Interviewer: What is the target?

Designer: A DUF4189 domain-containing protein from Pseudomonadota. The site consists mostly of loops, with a little helix and strand.

Interviewer: The target sequence is: MKRPTFALLGLMLTLSAPHALAQDAVIGRYGHHVYVMVPTDKAGNRAYVQRAAANACEGKSLCHASVWAESLDRPEGAPPHPRYEENKLAAFQRNRNAGVEASHSINCRLFARDINVPCLAGTE

The starting binder, a nanobody, is: QVQLQESGGGLVQAGGSLRLSCAASGRTSRIYATGWFRQAPGKEREFVAAIDFIGGETKYVDSVKGRFTISRDNSKNTVYLEMNSLKPEDTAVYYCGANVKRPSGDYTPEDFDYWGQGTQVTVSS

Structure prediction before any mutation:
């Protein structure tokens, strides 16, 4: 007569966890605006954030993209409430009818100033 | 208009643990970094740890690396300092500070715009 072994069910709890974002996400769109959130580990990289903004307008002749960090106070839908403007990381504009292929701006409270890139309003 | 409140200090024996909390209120959306400093009697206020809310990066003074962990609960506007393997030389008043401007990366006291009133940590031998 054998003893039963423990069946420790190993359990599994399934899925795990809550998560930080793994990649950029579109929060929403309104008119010619697209609103984007970047992952926490990418939000301090200015070049990444500027690229995320431009990528959100890929293929469009008239487009405004705005980018936030997952890790800061940020919008959960579109259009964003104005209170979220102070934490916008960057913006991108294309308006080919006005001759603007790519116009970037950055949050100068959060990123170092760059003489070639304007500050977002209210972030000087 | 940011207010900070530290809590969680107390008396503990060497080798013990404490968790400090820094709860923020007011215009907390402006905060993008929080740091912990400590001041022992007769000494200058010393950087302990900081967390950058934008990229999540943390920084520690060498004497606490491996023993202290800074973390943030975004949903509660609270930053924590878990202190393990405490030593008598960790005895100090601990202050949290908040930045609302770009951090310098060096985290000196002059870089912080708002401060709490401090919480005492005492580690007995």
């Amino acid at each position: 007569m054998k003893r039963p072994t423990f069946a420790l069910l190993g359990l599994m709890l399934t899925l795990s966890a809550p998560h930080a974002l793994a990649q950029d996400a579109v929060i929403g769109r309104y008119g010619h605006h697209v609103y984007v959130m970047v992952p926490t580990d990418k939000a301090g990289n200015r070049a990444y954030v500027q690229r995320a903004a431009a990528n959100a307008c890929e293929g469009k002749s008239l487009c405004h993209a705005s980018v936030w960090a997952e890790s800061l106070d940020r919008p959960e839908g579109a259009p964003p409430h104005p209170r979220y403007e102070e934490n916008k990381l960057a913006a991108f504009q294309r308006n080919r009818n006005a001759g603007v292929e790519a116009s970037h701006s950055i949050n100068c409270r959060l990123f170092a100033r760059d003489i070639n890139v304007p500050c977002l309003a209210g972030t000087e | 208009q940011v207010q900070l409140q530290e809590s969680g200090g107390g008396l503990v024996q060497a080798g013990g643990s404490l968790r400090l909390s820094c709860a923020a209120s007011g215009r907390t959306s402006r905060i993008y970094a929080t740091g912990w400093f400590r001041q022992a009697p007769g000494k200058e206020r010393e950087f302990v740890a900081a967390i950058d809310f934008i990229g999540g990066e943390t920084k520690y003074v060498d004497s606490v690396k491996g023993r202290f962990t800074i973390s943030r609960d975004n949903s509660k506007n609270t930053v924590y300092l878990e202190m393990n393997s405490l030593k008598p030389e960790d005895t100090a008043v601990y202050y949290c500070g908040a930045n609302v401007k770009r951090p310098s990366g060096d985290y000196t006291p002059e870089d912080f715009d708002y401060w709490g009133q401090g919480t005492q940590v005492t580690v007995s031998s």

How do they meet?

Designer: Numbering sequentially along each chain, binder S29 and R30 in CDR1 engage the target's acidic E86. Binder Y32 and I54 rest against target L72 and L110, and R102 in CDR3 pairs backbones with target R109. All structures and outcomes here are computed, with nothing measured in a lab. Each design is compared with the best so far, the reference.

Interviewer: Does the V100I design retain less affinity than the starting reference?

Designer: Yes, it is predicted to retain less. V100 in CDR3 only grazes target R109. Isoleucine adds a carbon, but the design has no reliably modelled placement, so the cause is unclear.

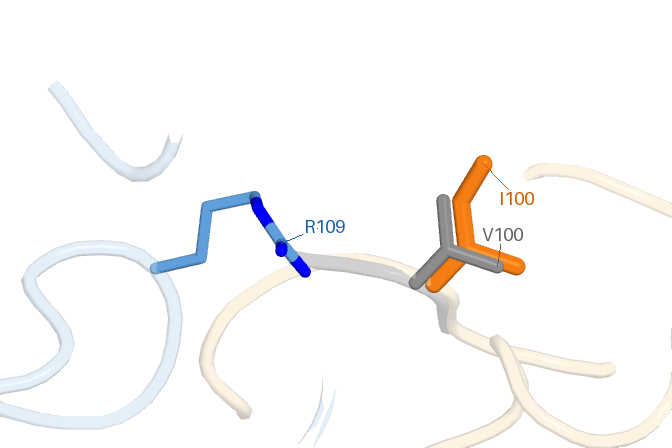
V100I is shown with the old side chain in gray, the new one in orange and target R109 in blue. Here and below, any dashes link polar atoms that lie close in one sampled model; the text counts only contacts that most of the models share.

Interviewer: Is binding increased, decreased or unchanged by I54V?

Designer: Decreased, in the prediction. I54 in CDR2 lies against target A43, L72 and L110, with a backbone hydrogen bond to S71. The valine design cannot be placed with confidence; perhaps the shorter side chain underfills this hydrophobic patch.

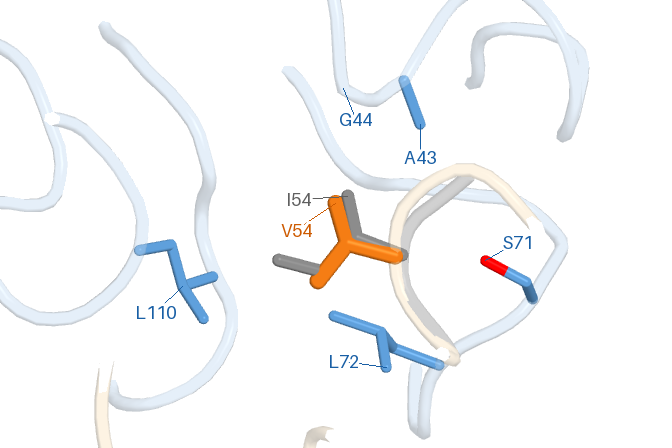
I54V is shown with target A43, G44, S71, L72 and L110.

Interviewer: How does N99A rank against the reference?

Designer: Far above it in predicted binding, so N99A is carried forward. Neither asparagine nor alanine at this CDR3 position keeps a consistent target contact, but binder R102 now settles against target F111. The benefit is probably indirect, with the smaller residue letting the loop sit differently.

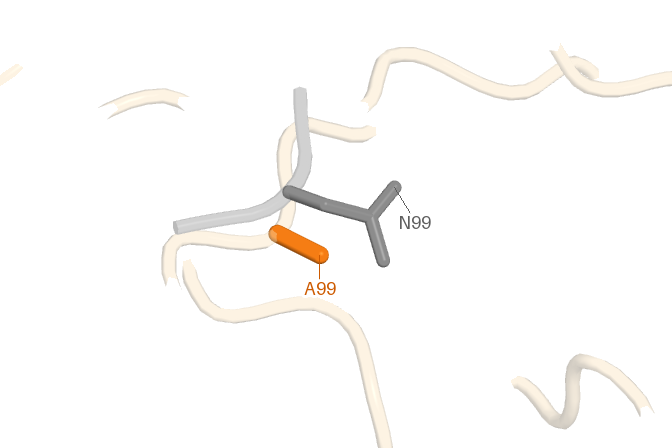
N99A is shown, with no target residue close enough to draw.

Interviewer: With V100W, is binding stronger or weaker?

Designer: Neither; it is predicted to be about equal, and valine stays. Both residues make a backbone hydrogen bond to target R109, which needs no particular side chain. Bulk alone therefore seems not to explain V100I, although that design lacks N99A.

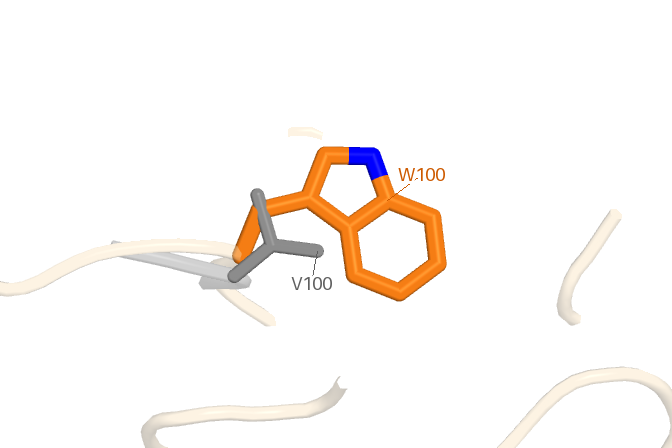
V100W is shown, with no target residue within drawing range.

Interviewer: Does R27D retain less affinity than the reference?

Designer: Yes, far less, by prediction. In the reference, R27 in CDR1 forms a salt bridge with target E86. Aspartate yields no dependable model of the complex, plausibly because reversing the charge turns attraction into repulsion.

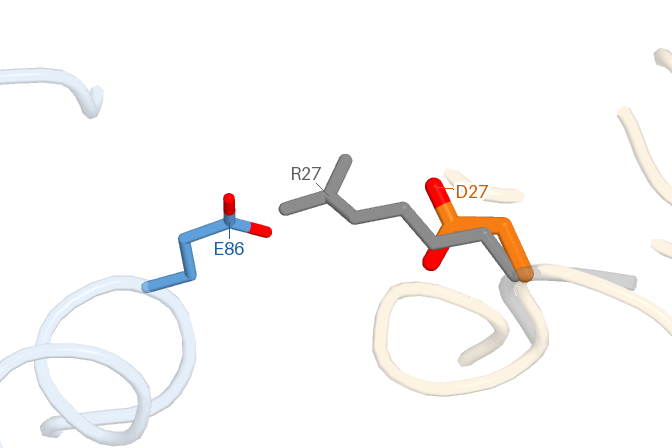
R27D is shown with target E86.

Interviewer: How would you classify the effect of Y32Q?

Designer: Predicted binding is greatly decreased. Tyrosine and glutamine both contact target L110 from CDR1, while binder R102 loses target F111 and gains a hydrogen bond to the backbone of target G44. A polar amide is probably a poorer partner for leucine than an aromatic ring is.

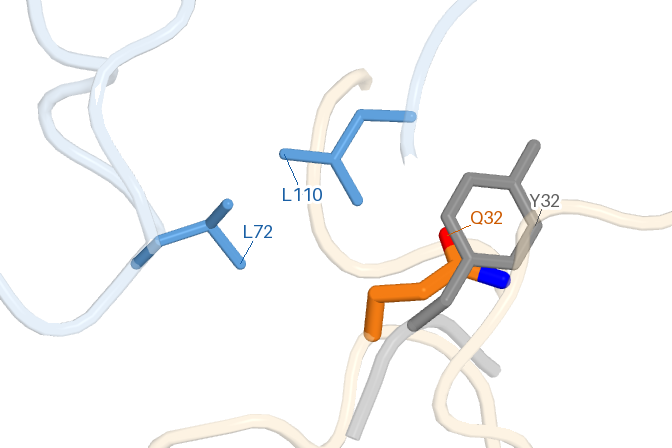
Y32Q is shown with target L72 and L110.

Interviewer: Where does G55V rank?

Designer: Below the reference in modelled binding. G55 in CDR2 just brushes target T40. Valine also brushes A43 and G44, but the binder's framework R72 loses its hydrogen bond to the backbone of target S71. A side chain here may nudge the loop out of position.

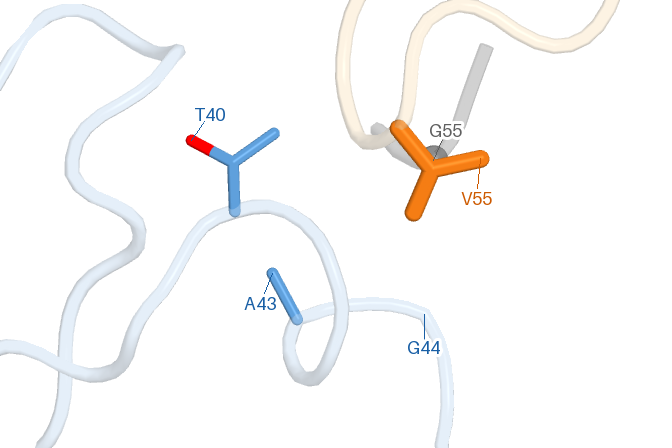
G55V is shown with target T40, A43 and G44.

Interviewer: Stronger or weaker for G55T?

Designer: Much weaker, as predicted by the computation. Glycine's light contact with target T40 gives way to a complex too uncertain to interpret. Threonine is branched like valine, and may likewise disturb a backbone shape that suits glycine.

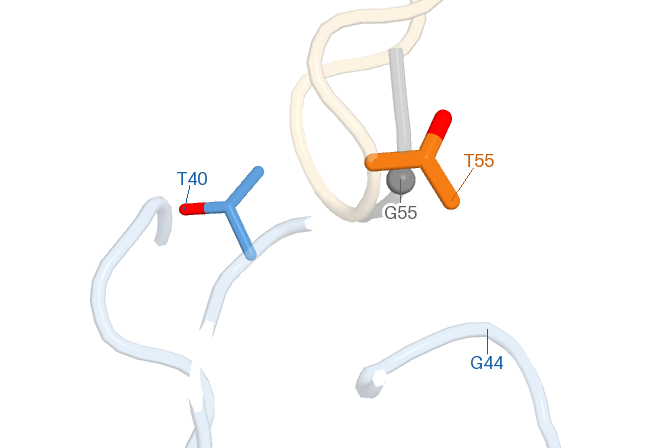
G55T is shown with target T40 and G44.

Interviewer: Does the I31W design retain less affinity?

Designer: No, its expected affinity is about the same, and isoleucine stays. This CDR1 position trades a faint contact with target L72 for one with R109. Binder K101 gains a hydrogen bond to the backbone of target E124, while binder R72 loses its bond to target S71. These changes may offset each other.

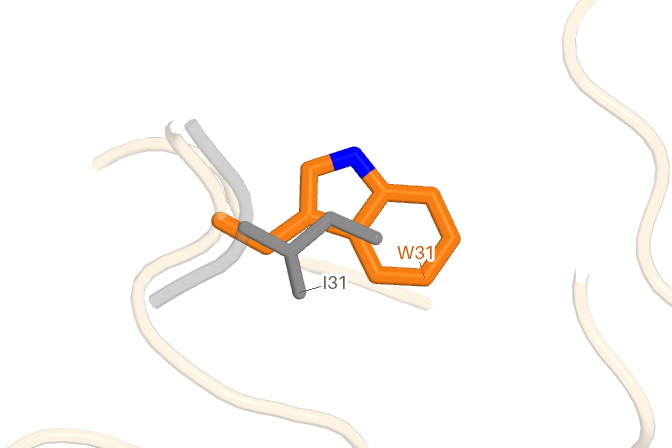
I31W is shown, with no target residue near enough to include.

Interviewer: Does Y32L increase binding, decrease it or leave it unchanged?

Designer: It decreases predicted binding. Where tyrosine meets target L110, leucine meets L72, R109 and L110, but binder K101 loses its contact with R109. Touching more residues need not mean a better fit. Together with Y32Q, this suggests that hydrophobicity replaces only part of what tyrosine offers.

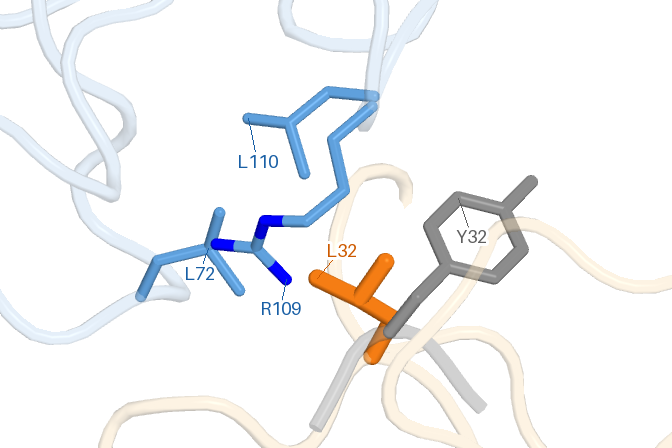
Y32L is shown with target L72, R109 and L110.

Interviewer: How should K101R be ranked?

Designer: Above the reference in predicted binding, so it joins N99A in the new reference. Lysine at this CDR3 position lies against target R109. Arginine keeps that contact and adds hydrogen bonds to the backbones of target C108 and E124. Its broad guanidinium group can bridge backbone oxygens, which likely explains the gain.

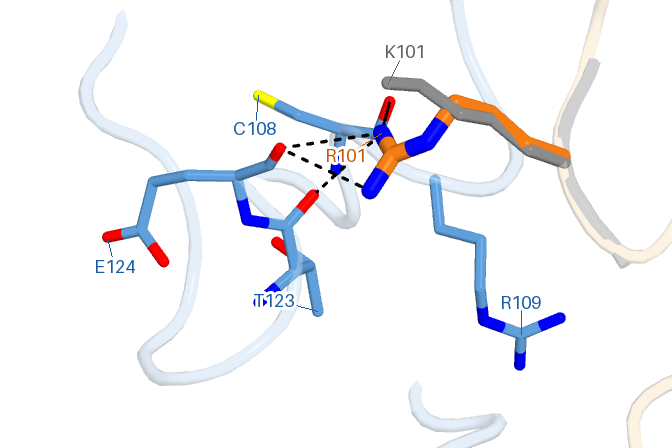
K101R is shown with target C108, R109, T123 and E124.

Interviewer: Which word fits R101P, stronger or weaker?

Designer: Weaker, in the prediction. Proline loses arginine's bonds to target C108 and E124 and only skims R109. Binder V100 also loses its backbone hydrogen bond to R109. Proline cannot donate hydrogen bonds, and its rigid ring may distort the neighboring backbone.

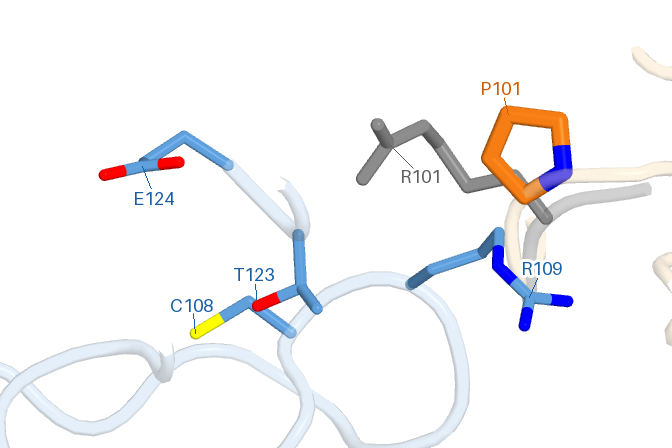
R101P is shown with target C108, R109, T123 and E124.

Interviewer: Does F53L hold less affinity than the reference?

Designer: Yes, its computed affinity is lower. F53 in CDR2 makes a backbone hydrogen bond to target S71, whereas leucine has only glancing contact with S71 and L72. Binder R30 also stops resting against target R109. The ring may help position the backbone for bonding.

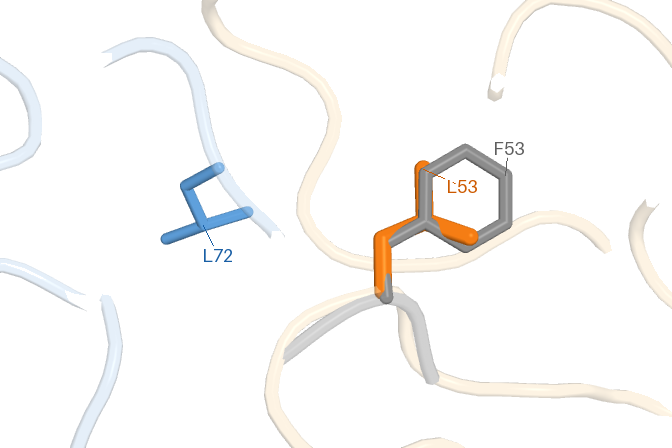
F53L is shown with target L72.

Interviewer: How do you classify the R101E substitution?

Designer: Predicted binding is sharply decreased, and no trustworthy arrangement emerges. Glutamate is shorter than arginine and cannot donate the same hydrogen bonds to the backbones of target C108 and E124. Any attraction to the positive target R109 apparently fails to compensate.

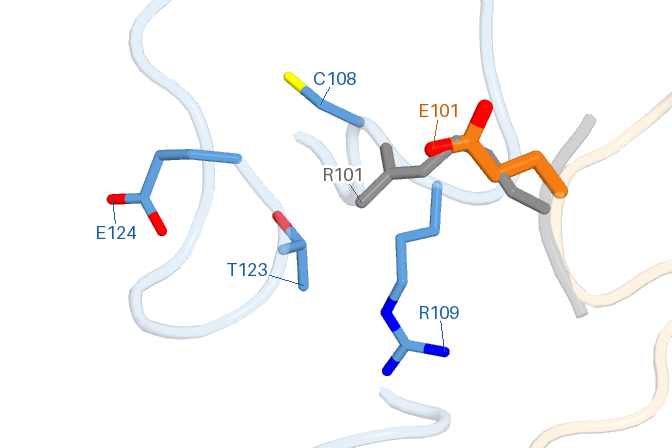
R101E is shown with target C108, R109, T123 and E124.

Interviewer: Where does I54T stand against the reference?

Designer: Far below it in modelled binding. In this reference, I54 nestles against target A43, G44, L72 and F111 and makes a backbone bond to S71. Threonine keeps only A43. Binder F53 gains contact with target L72, but binder R101 loses its bond to target C108. As with valine, the patch seems underfilled, and a polar hydroxyl probably adds to the cost.

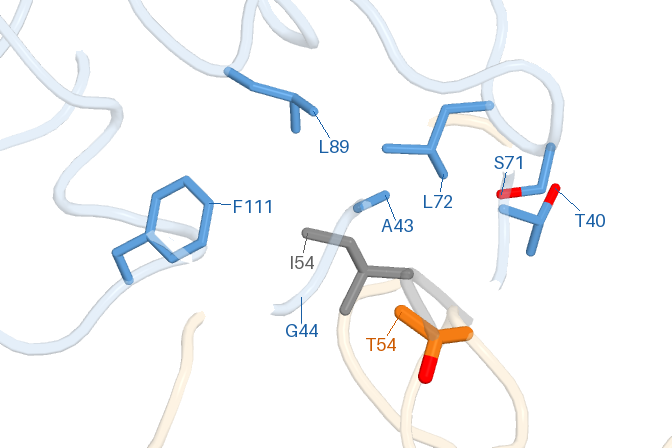
I54T is shown with target T40, A43, G44, S71, L72, L89 and F111.

Interviewer: Is binding stronger or weaker with G55S?

Designer: Much weaker, by prediction. Serine, like glycine, only grazes target T40 and G44, yet binder R101 loses its bond to the backbone of target C108. The local contacts don't explain so large a drop. Since valine and threonine also fare worse, the loop may depend on glycine's backbone freedom.

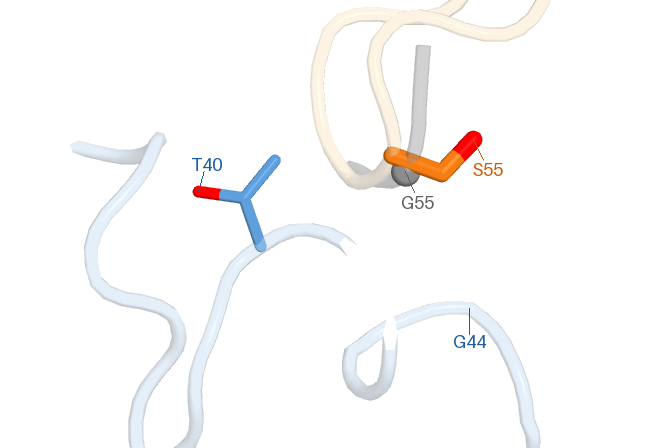
G55S is shown with target T40 and G44.

Interviewer: Which design is best overall?

Designer: The one carrying N99A and K101R. Its predicted binding is far better than the start's, and its interface is modelled with confidence. Its sequence is: QVQLQESGGGLVQAGGSLRLSCAASGRTSRIYATGWFRQAPGKEREFVAAIDFIGGETKYVDSVKGRFTISRDNSKNTVYLEMNSLKPEDTAVYYCGAAVRRPSGDYTPEDFDYWGQGTQVTVSS

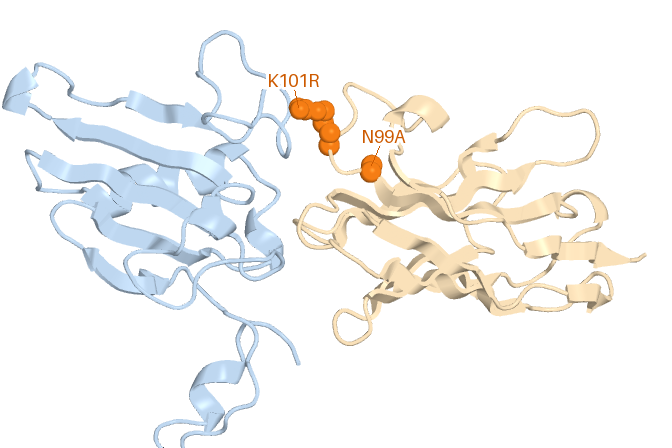
The whole final complex is shown with the target in pale blue, the binder in pale orange and the N99A and K101R side chains as orange spheres.

Interviewer: What does this target want from a binder?

Designer: The predictions favor hydrophobic cover for target A43, L72, L110 and F111, supplied largely by binder isoleucine at 54 and tyrosine at 32, with phenylalanine at 53 and glycine at 55 apparently supporting CDR2. In CDR3 they favor a small alanine at 99 and arginine at 101 to bond with the target's backbone, beside the backbone bonds that binder V100 and R102 make to target R109. Near target E86, they favor arginine over aspartate at binder position 27. Binder S29 and R30 also engage E86, though no substitution tests them.

They disfavor acidic residues at binder positions 27 and 101, proline at 101, smaller or more polar residues at 54, loss of the rings at 32 and 53, and every replacement tried for G55. Isoleucine at 100 lowers predicted binding in the starting design, while tryptophan at 31 or 100 is tolerated without a predicted gain.